A nanobody against a SnoaL-like domain

A glutamate on a helix, with a second glutamate beside it and a group of alanines and phenylalanines nearby, marks this site on a SnoaL-like domain-containing protein from Alphaproteobacteria. The binder is a nanobody, mutated in rounds that each start from the best design so far, the current lead. All structures and outcomes here come from computation, and none from an assay.

Target sequence: MACRGSRRGCSPPLAGQTTMPIELPTPIAAYVAANARLDVDGMLASFSADAVLRDNGTAFRGHAEIRRLLEEEVVAASAIFTPDSVRHEDGQVVVEGPAHGDFKGSPIRFTYRFTLGNDAIKAVEITA

Starting nanobody: QVQLQESGGGLVQPGGSLTLSCAASGYTIEGKGMGWFRQAPGKENEGVAAIRGVFGVITYADSVKGRFTISRDNAKDTVYLRMNSLKPEDTAIYYCASRGYVRLEPSEYYYWGQGTQVTVSS

Here is the predicted structure of the unmutated complex.
């Protein structure tokens, strides 16, 4: 059991026996959990009030616009993102993995580039 | 410079088929909202079909459901509208539009093509 005294949710490492989620910063983990339930309010709660979501270059600013994207794309397609990698680059948290859902070509691999602040998502860029 | 260029319009008899194409240049369509709109003489611009996002969520106007199919080819930056079982009421100038949402509202789209005429007559 390796615990470094981190406040990031100290858990024992598990090897080879179960499918365990990768370690994600709290607001990202909350977003992923809410997405697994297709819970728009839960997904939105991870974003700061002035957050910017960029979906392949198109910007959605603030909760009202982000909610519309989540409803019209994510929920409409029943799309569930399952992260399988995380890394930290240039002050961003880069999370990758497949999204499965009710859409042609499922699954599709996505890259999420998160910018965090005040324990919330301030910005995310999503590319496939 | 973003440009959308429609093609494939023409004269067709009732019951016939046409496929419209919209080629984008200076613009990558993958993940973007793309739509087809039409304007018949004396009528307002109305939405026909839209496709948005990487998942390709599609919306059709009720008047074309079951007859028209929107699709896209991201590698060619091209959106298509396959129109089957055409009726005289489908006669209009058809416009491709981009950078919008899945809702069929012209005011939600930024970039517009020049249009292509579709005429359905016996």
């Amino acid at each position: 059991m390796a615990c470094r005294g981190s406040r990031r949710g100290c858990s024992p490492p598990l090897a080879g026996q179960t499918t365990m989620p990768i370690e994600l910063p709290t607001p990202i983990a909350a977003y992923v959990a809410a997405n697994a339930r297709l819970d728009v309010d839960g997904m939105l709660a991870s974003f700061s009030a002035d957050a910017v979501l960029r979906d392949n270059g198109t910007a959605f600013r603030g909760h009202a616009e982000i909610r519309r994207l989540l409803e019209e794309e994510v929920v409409a397609a029943s799309a569930i993102f399952t992260p399988d990698s995380v890394r930290h680059e240039d002050g961003q948290v880069v999370v990758e993995g497949p999204a499965h859902g009710d859409f042609k070509g499922s699954p599709i691999r996505f890259t999420y580039r998160f910018t965090l602040g005040n324990d919330a998502i301030k910005a995310v860029e999503i590319t496939a | 410079q973003v440009q959308l260029q429609e093609s494939g319009g023409g004269l067709v008899q009732p019951g016939g088929s046409l496929t419209l194409s919209c080629a984008a240049s200076g613009y990558t369509i993958e993940g973007k909202g793309m739509g087809w709109f039409r304007q018949a003489p004396g009528k307002e611009n109305e939405g026909v079909a839209a496709i948005r996002g990487v998942f390709g969520v599609i919306t059709y106007a009720d008047s074309v459901k079951g007859r028209f199919t929107i699709s896209r080819d991201n590698a060619k930056d091209t959106v298509y509208l396959r129109m089957n079982s055409l009726k005289p009421e489908d006669t209009a100038i058809y416009y491709c539009a981009s950078r919008g949402y899945v809702r069929l509202e012209p005011s939600e789209y930024y970039y517009w093509g020049q249009g292509t005429q579709v005429t359905v007559s016996s």

That glutamate is the target's Glu73. At the start, the binder's Arg52 forms salt bridges with it and with target Asp55, while the binder's Val54 and Phe55 occupy the hydrophobic patch and its CDR3 loop meets target Phe60, Arg68 and Glu72.

In round 1, Arg52Asn + Arg103Trp is predicted to impair binding. The binder gives up the CDR2 arginine paired with target Asp55 and Glu73, and the CDR3 arginine paired with target Glu72. No reliable pose emerges. Lost charge pairing is a plausible cause, though the mutations cannot be judged separately.

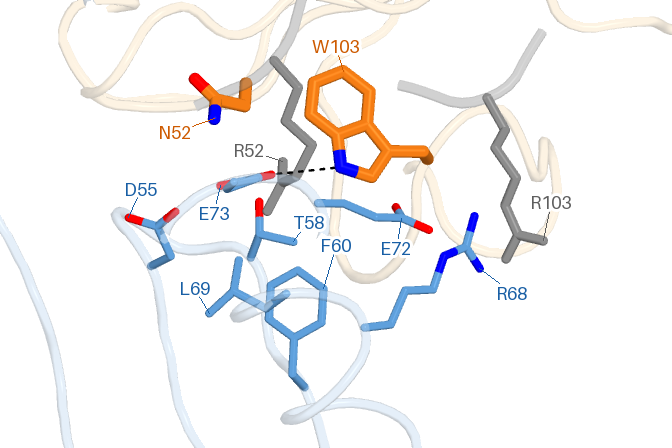
Arg52Asn + Arg103Trp near target Asp55, Arg68, Glu72 and Glu73, with old side chains gray, new ones orange and target residues blue. These views use one predicted model apiece and draw its polar contacts as dashes; a bond that most other predictions lack is treated as absent in the text.

Round 2, Val57Tyr + Tyr101Asp, is disfavored by the calculation. Val57 in CDR2 rests on target Ala76, and Tyr101 in CDR3 on target Phe60 and Arg68. The variant cannot be placed with confidence, and either the added bulk or the exchange of a ring for an acid could be responsible.

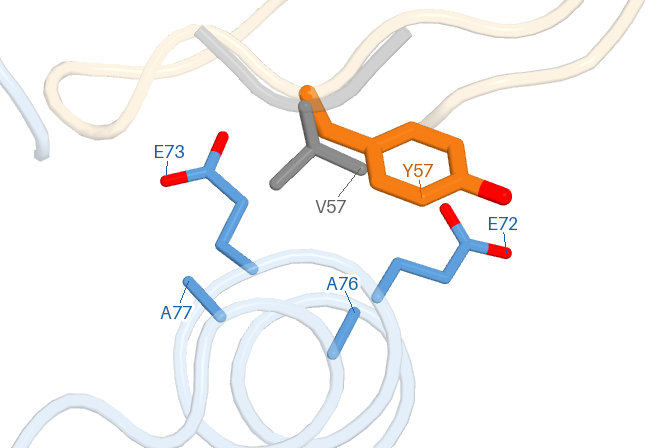
Val57Tyr, laid onto the earlier pose, beside target Glu73, Ala76 and Ala77.

Gly31Leu + Val57Ala, in round 3, gives a poorer predicted binder. Gly31 in CDR1 only grazes target Asp55 and Asn56. Leucine may suit these polar neighbors badly, or alanine may fall short of target Ala76, but the pose is too uncertain to tell.

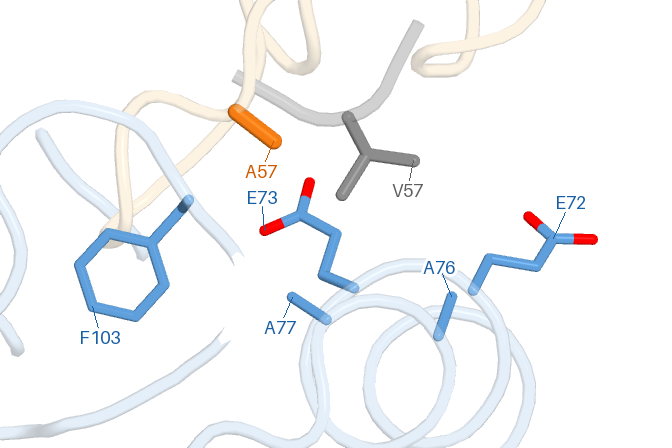
Val57Ala with target Glu73, Ala76 and Ala77.

With Phe55Tyr + Arg103Phe in round 4, predicted binding is reduced. The binder's Phe55 lies against target Ala77, Ala79, Phe103 and Phe110, whose side chains offer a hydroxyl no good partner. The second mutation removes the charge that pairs with target Glu72. Either might explain why no convincing complex is found.

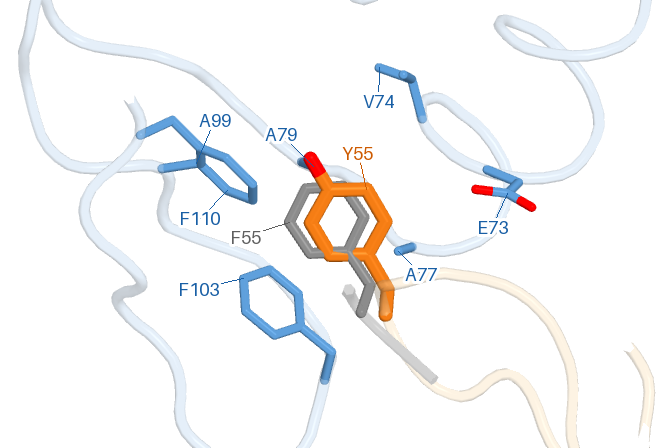
Phe55Tyr among target Ala77, Ala79, Phe103 and Phe110.

In round 5, the Phe55Asp + Arg103Gln variant is predicted to bind more weakly. Its placement is unresolved. A carboxylate should be costly to bury in the hydrophobic patch, and neutral glutamine cannot keep the salt bridge to target Glu72.

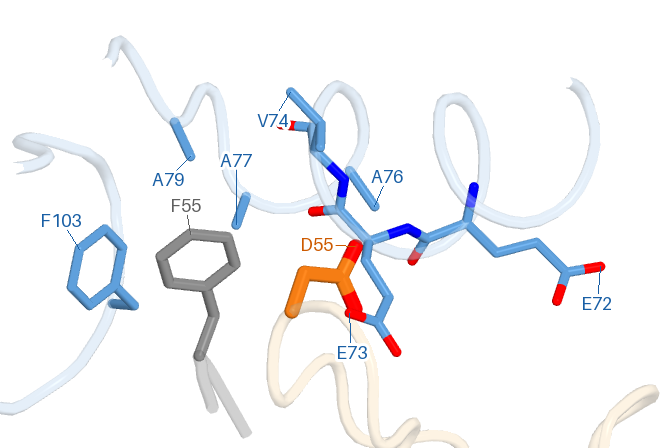
Phe55Asp, laid onto the earlier pose, near target Ala77, Ala79 and Phe103.

Round 6 makes Val57Ile, and predicted binding is essentially unchanged. The longer side chain reaches target Ala77 as well as Ala76, while the binder's Lys32 loses its hydrogen bond to the backbone of target Asn56. Gain and loss may cancel, and the mutation is not kept.

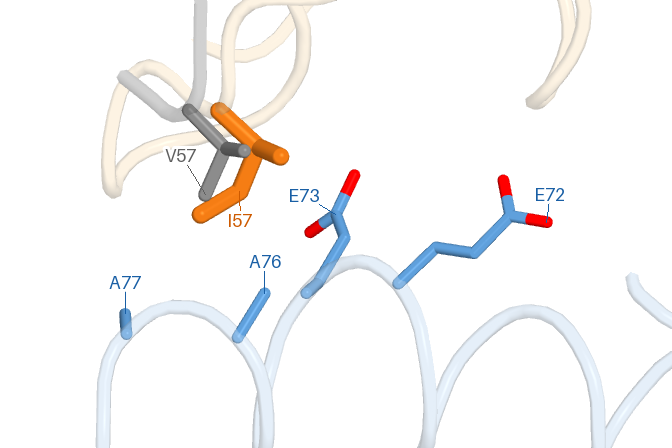
Val57Ile beside target Glu73, Ala76 and Ala77.

In round 7, Gly53Ala + Glu108Lys is disfavored by the calculation. Gly53 in CDR2 skims target Glu73, and Glu108 in CDR3 forms a salt bridge with target Arg68. With no dependable pose, crowding by the new methyl group and repulsion between positive charges both remain possible.

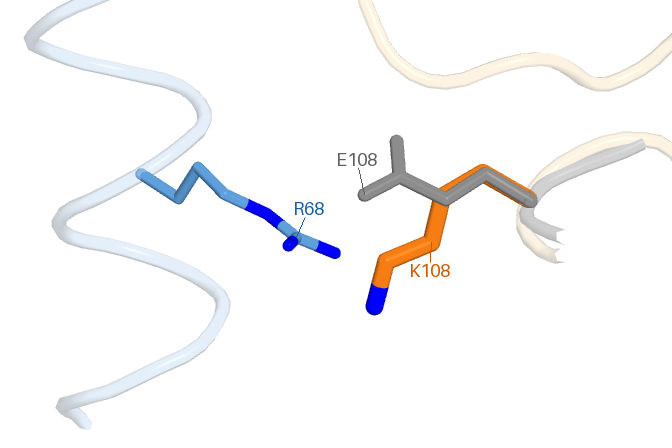
Glu108Lys, laid onto the earlier pose, with target Arg68.

Arg52Lys, in round 8, is predicted to impair binding. The charge is preserved, yet the complex is no longer modelled with confidence. Arginine spans target Asp55 and Glu73 and leans on Phe60, which suggests that its broad, flat guanidinium group does something lysine's amine cannot.

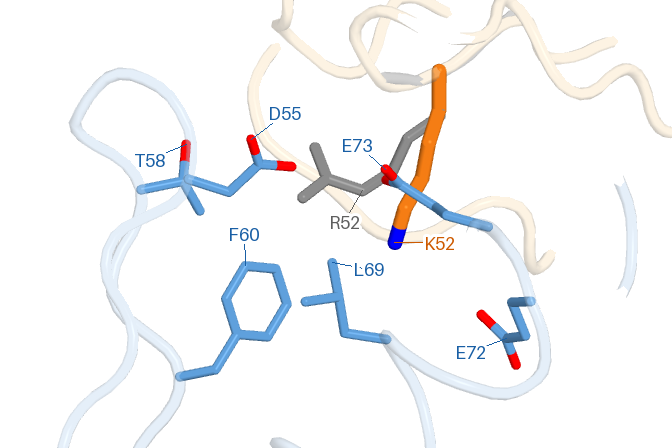
Arg52Lys with target Asp55, Phe60 and Glu73.

Round 9, Val54Thr, yields a poorer predicted binder. This CDR2 valine nestles against target Ile108, Phe110 and Ala128. Threonine has nearly the same shape but gives no trustworthy pose, so the patch probably disfavors its hydroxyl. The starting design is still the current lead.

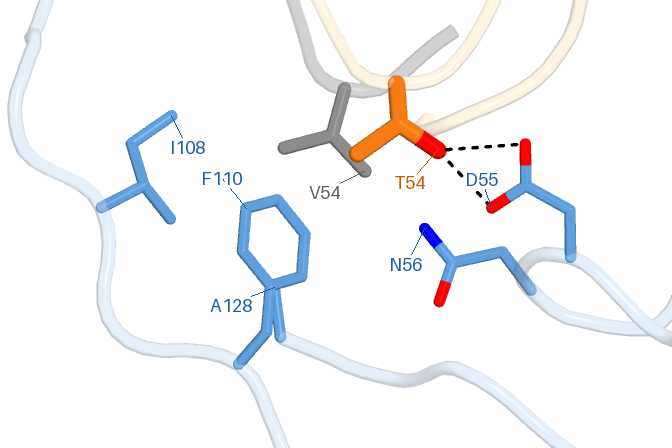
Val54Thr near target Ile108, Phe110 and Ala128.

In round 10, Gly31Asn + Tyr109Asp is predicted to improve binding greatly, and the variant becomes the current lead. Where glycine hardly met the target, Asn31 makes a backbone hydrogen bond to target Asn56. Binder position 109 has no lasting contact before or after, although an indirect effect is possible, so neither mutation can take sole credit.

The pose also shifts. The binder's Phe55 now reaches target Glu73, and its Tyr101 gains packing and a backbone hydrogen bond with target Thr58. In exchange, its Lys32 releases target Asn56, and its Arg52 leaves target Asp55 and Phe60.

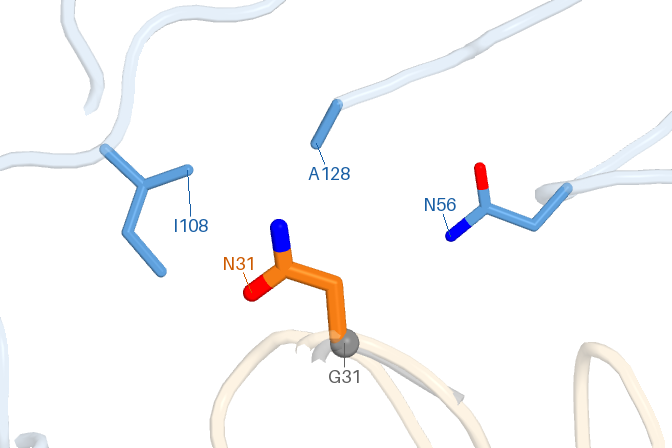
Gly31Asn, with the old binder laid onto the new pose, near target Asn56, Ile108 and Ala128.

Round 11, Glu105Lys, is favored by the calculation and is carried forward. The contacts do not explain this: the CDR3 glutamate forms a salt bridge with target Arg68, the lysine finds no steady partner, and the binder's Arg103 loses its packing against target Glu72.

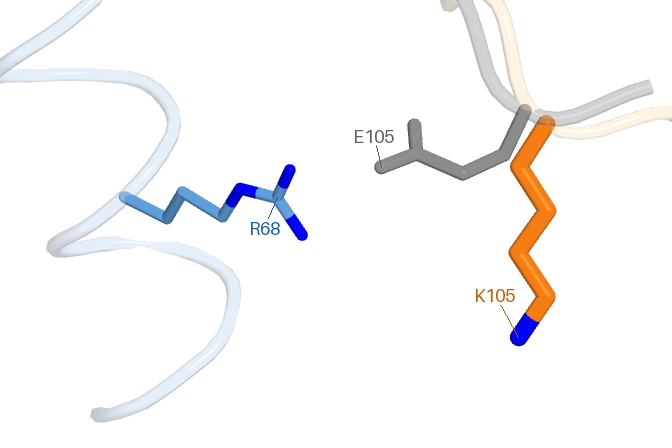
Glu105Lys with target Arg68.

With Tyr101Leu in round 12, predicted binding is reduced. In the current lead, the tyrosine lies against target Thr58, Phe60, Leu69 and Glu73 and hydrogen-bonds to Glu72 and Glu73. Leucine keeps the backbone bond to Thr58 and the packing with Phe60 and Glu73, but loses the rest. This partly greasy, partly acidic spot seems to suit a ring with a polar tip.

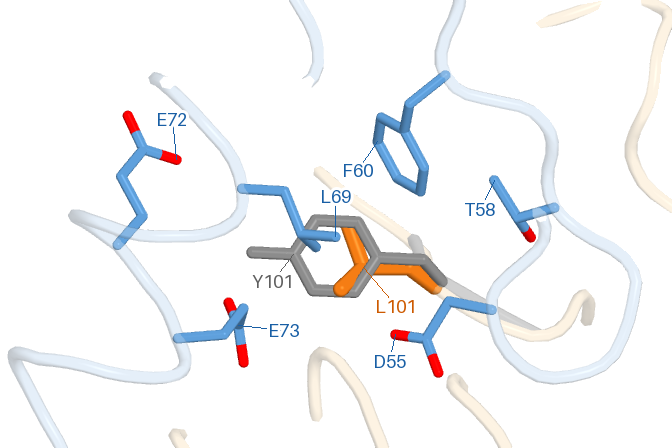
Tyr101Leu among target Thr58, Phe60, Leu69, Glu72 and Glu73.

In round 13, the Phe55Val variant is predicted to bind far more weakly. The binder's phenyl ring touches target Glu73, Ala77, Ala79, Phe103 and Phe110, and without it no credible pose is found. Valine is hydrophobic too, but presumably too small to span the patch.

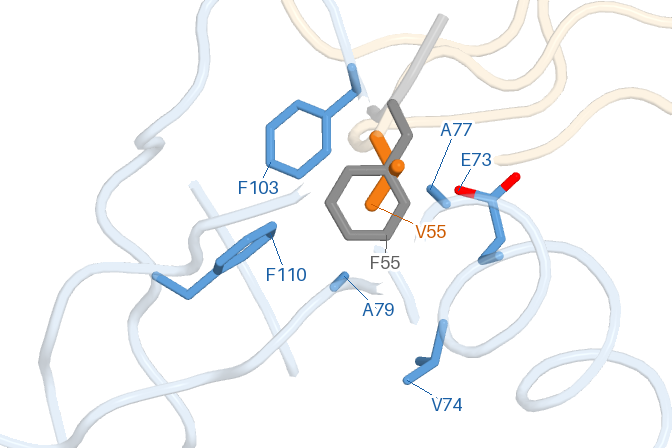
Phe55Val among target Ala77, Ala79, Phe103 and Phe110.

Round 14 applies Val57Ile to the current lead and gives a better predicted binder, which takes its place. Valine only brushes target Glu73, whereas isoleucine packs against it. The same mutation made no clear difference in round 6, so its value probably depends on the shifted pose.

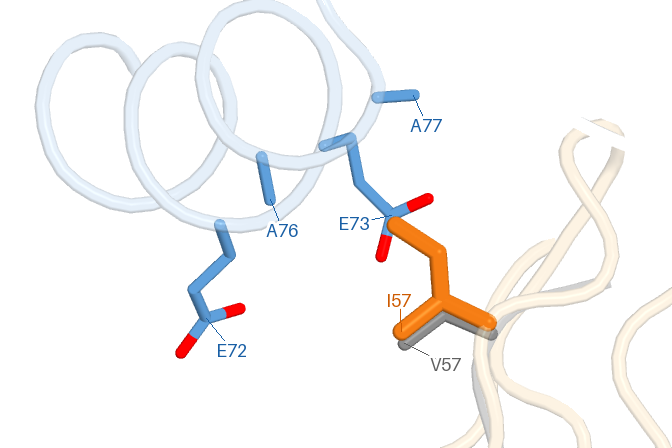
Val57Ile with target Glu72, Glu73, Ala76 and Ala77.

Tyr101Ser, in round 15, is strongly disfavored by the calculation. Serine retains the backbone bond to target Thr58 and touches Thr58 and Phe60, but reaches neither Leu69 nor the two glutamates. The binder's Arg103 gains a salt bridge to target Glu73 and stops packing against Arg68. The penalty is larger than with leucine, which suggests that filling this space matters alongside hydrogen bonding.

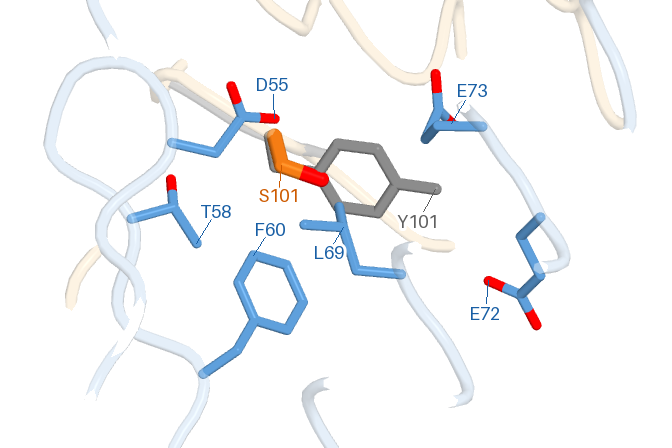
Tyr101Ser among target Thr58, Phe60, Leu69, Glu72 and Glu73.

In round 16, Gly100Gln is predicted to impair binding severely. This CDR3 glycine makes a backbone hydrogen bond to Thr58 on a target strand, while glutamine lies against target Asn56 instead. The backbone bonds from the binder's Asn31 and Tyr101 also disappear, as though the side chain props the two surfaces apart.

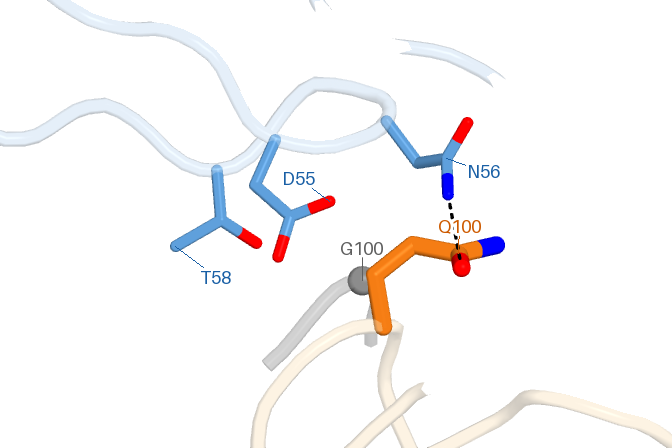
Gly100Gln beside target Asp55, Asn56 and Thr58.

Round 17, Gly100Ser, produces a much poorer predicted binder. Serine makes hydrogen bonds of its own to target Thr58 and the backbone of Asn56, yet the binder's Asn31 and Tyr101 again lose their backbone bonds. Even a small side chain appears to disturb the close approach that glycine allows.

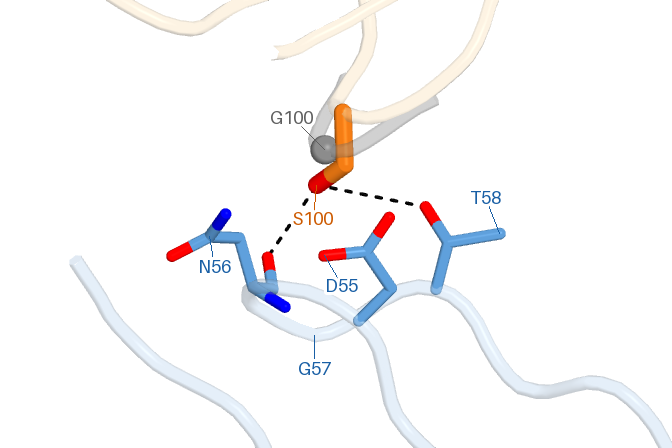
Gly100Ser beside target Asn56, Gly57 and Thr58.

With Arg52Tyr in round 18, predicted binding is sharply reduced. Arginine forms a salt bridge with target Glu73 and a hydrogen bond to the backbone of Glu72, whereas tyrosine merely rests on Glu72. The binder's Tyr101 also loses its hydrogen bond to Glu73. A new backbone bond from the binder's Gly53 and extra packing by its Ile57 apparently cannot replace the charge pair.

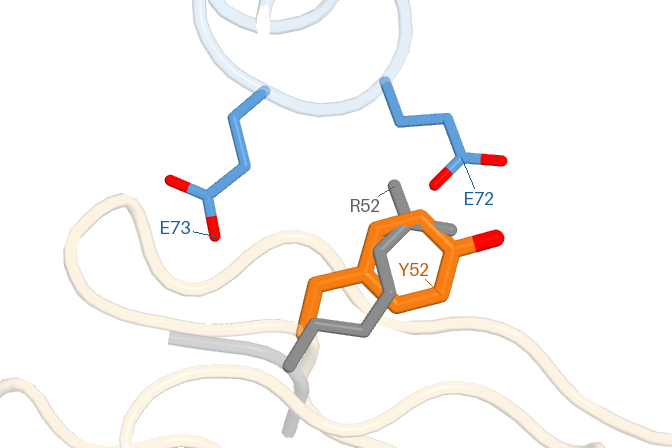
Arg52Tyr with target Glu72 and Glu73.

The best design overall is the lead from round 14, carrying Gly31Asn + Val57Ile + Glu105Lys + Tyr109Asp. Its interface is modelled with confidence, and it is predicted to bind far more tightly than the starting nanobody.

Final nanobody: QVQLQESGGGLVQPGGSLTLSCAASGYTIENKGMGWFRQAPGKENEGVAAIRGVFGIITYADSVKGRFTISRDNAKDTVYLRMNSLKPEDTAIYYCASRGYVRLKPSEDYYWGQGTQVTVSS

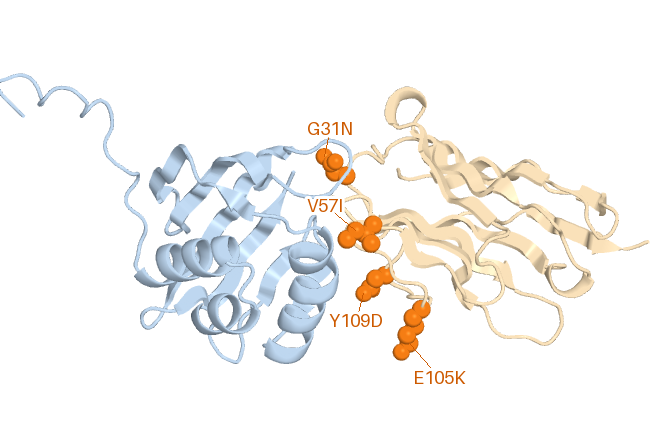
The whole final complex, with the target pale blue, the binder pale orange and the side chains that differ from the start as orange spheres.

The predictions favor a binder that surrounds target Glu73 and covers the hydrophobic patch beside it. In CDR2, that means arginine at 52 for the salt bridge, nonpolar valine at 54 against target Ile108 and Phe110, phenylalanine at 55 across the patch and, in the final pose, isoleucine at 57. In CDR3, it means glycine at 100 and tyrosine at 101, whose backbones bond to target Thr58 while the tyrosine reaches both glutamates. The binder's Arg103 pairs with target Glu72, although it is never mutated alone. Binder Asn31 and Asp109 are favored as a pair, and Lys105 for reasons the contacts leave open.

The calculation disfavors adding a side chain at binder position 100, shrinking the aromatic residues at 55 and 101, putting a hydroxyl at 54, and replacing Arg52, even with lysine. New contacts bring no predicted benefit here when they cost the backbone bonds to target Thr58 or the salt bridge to target Glu73.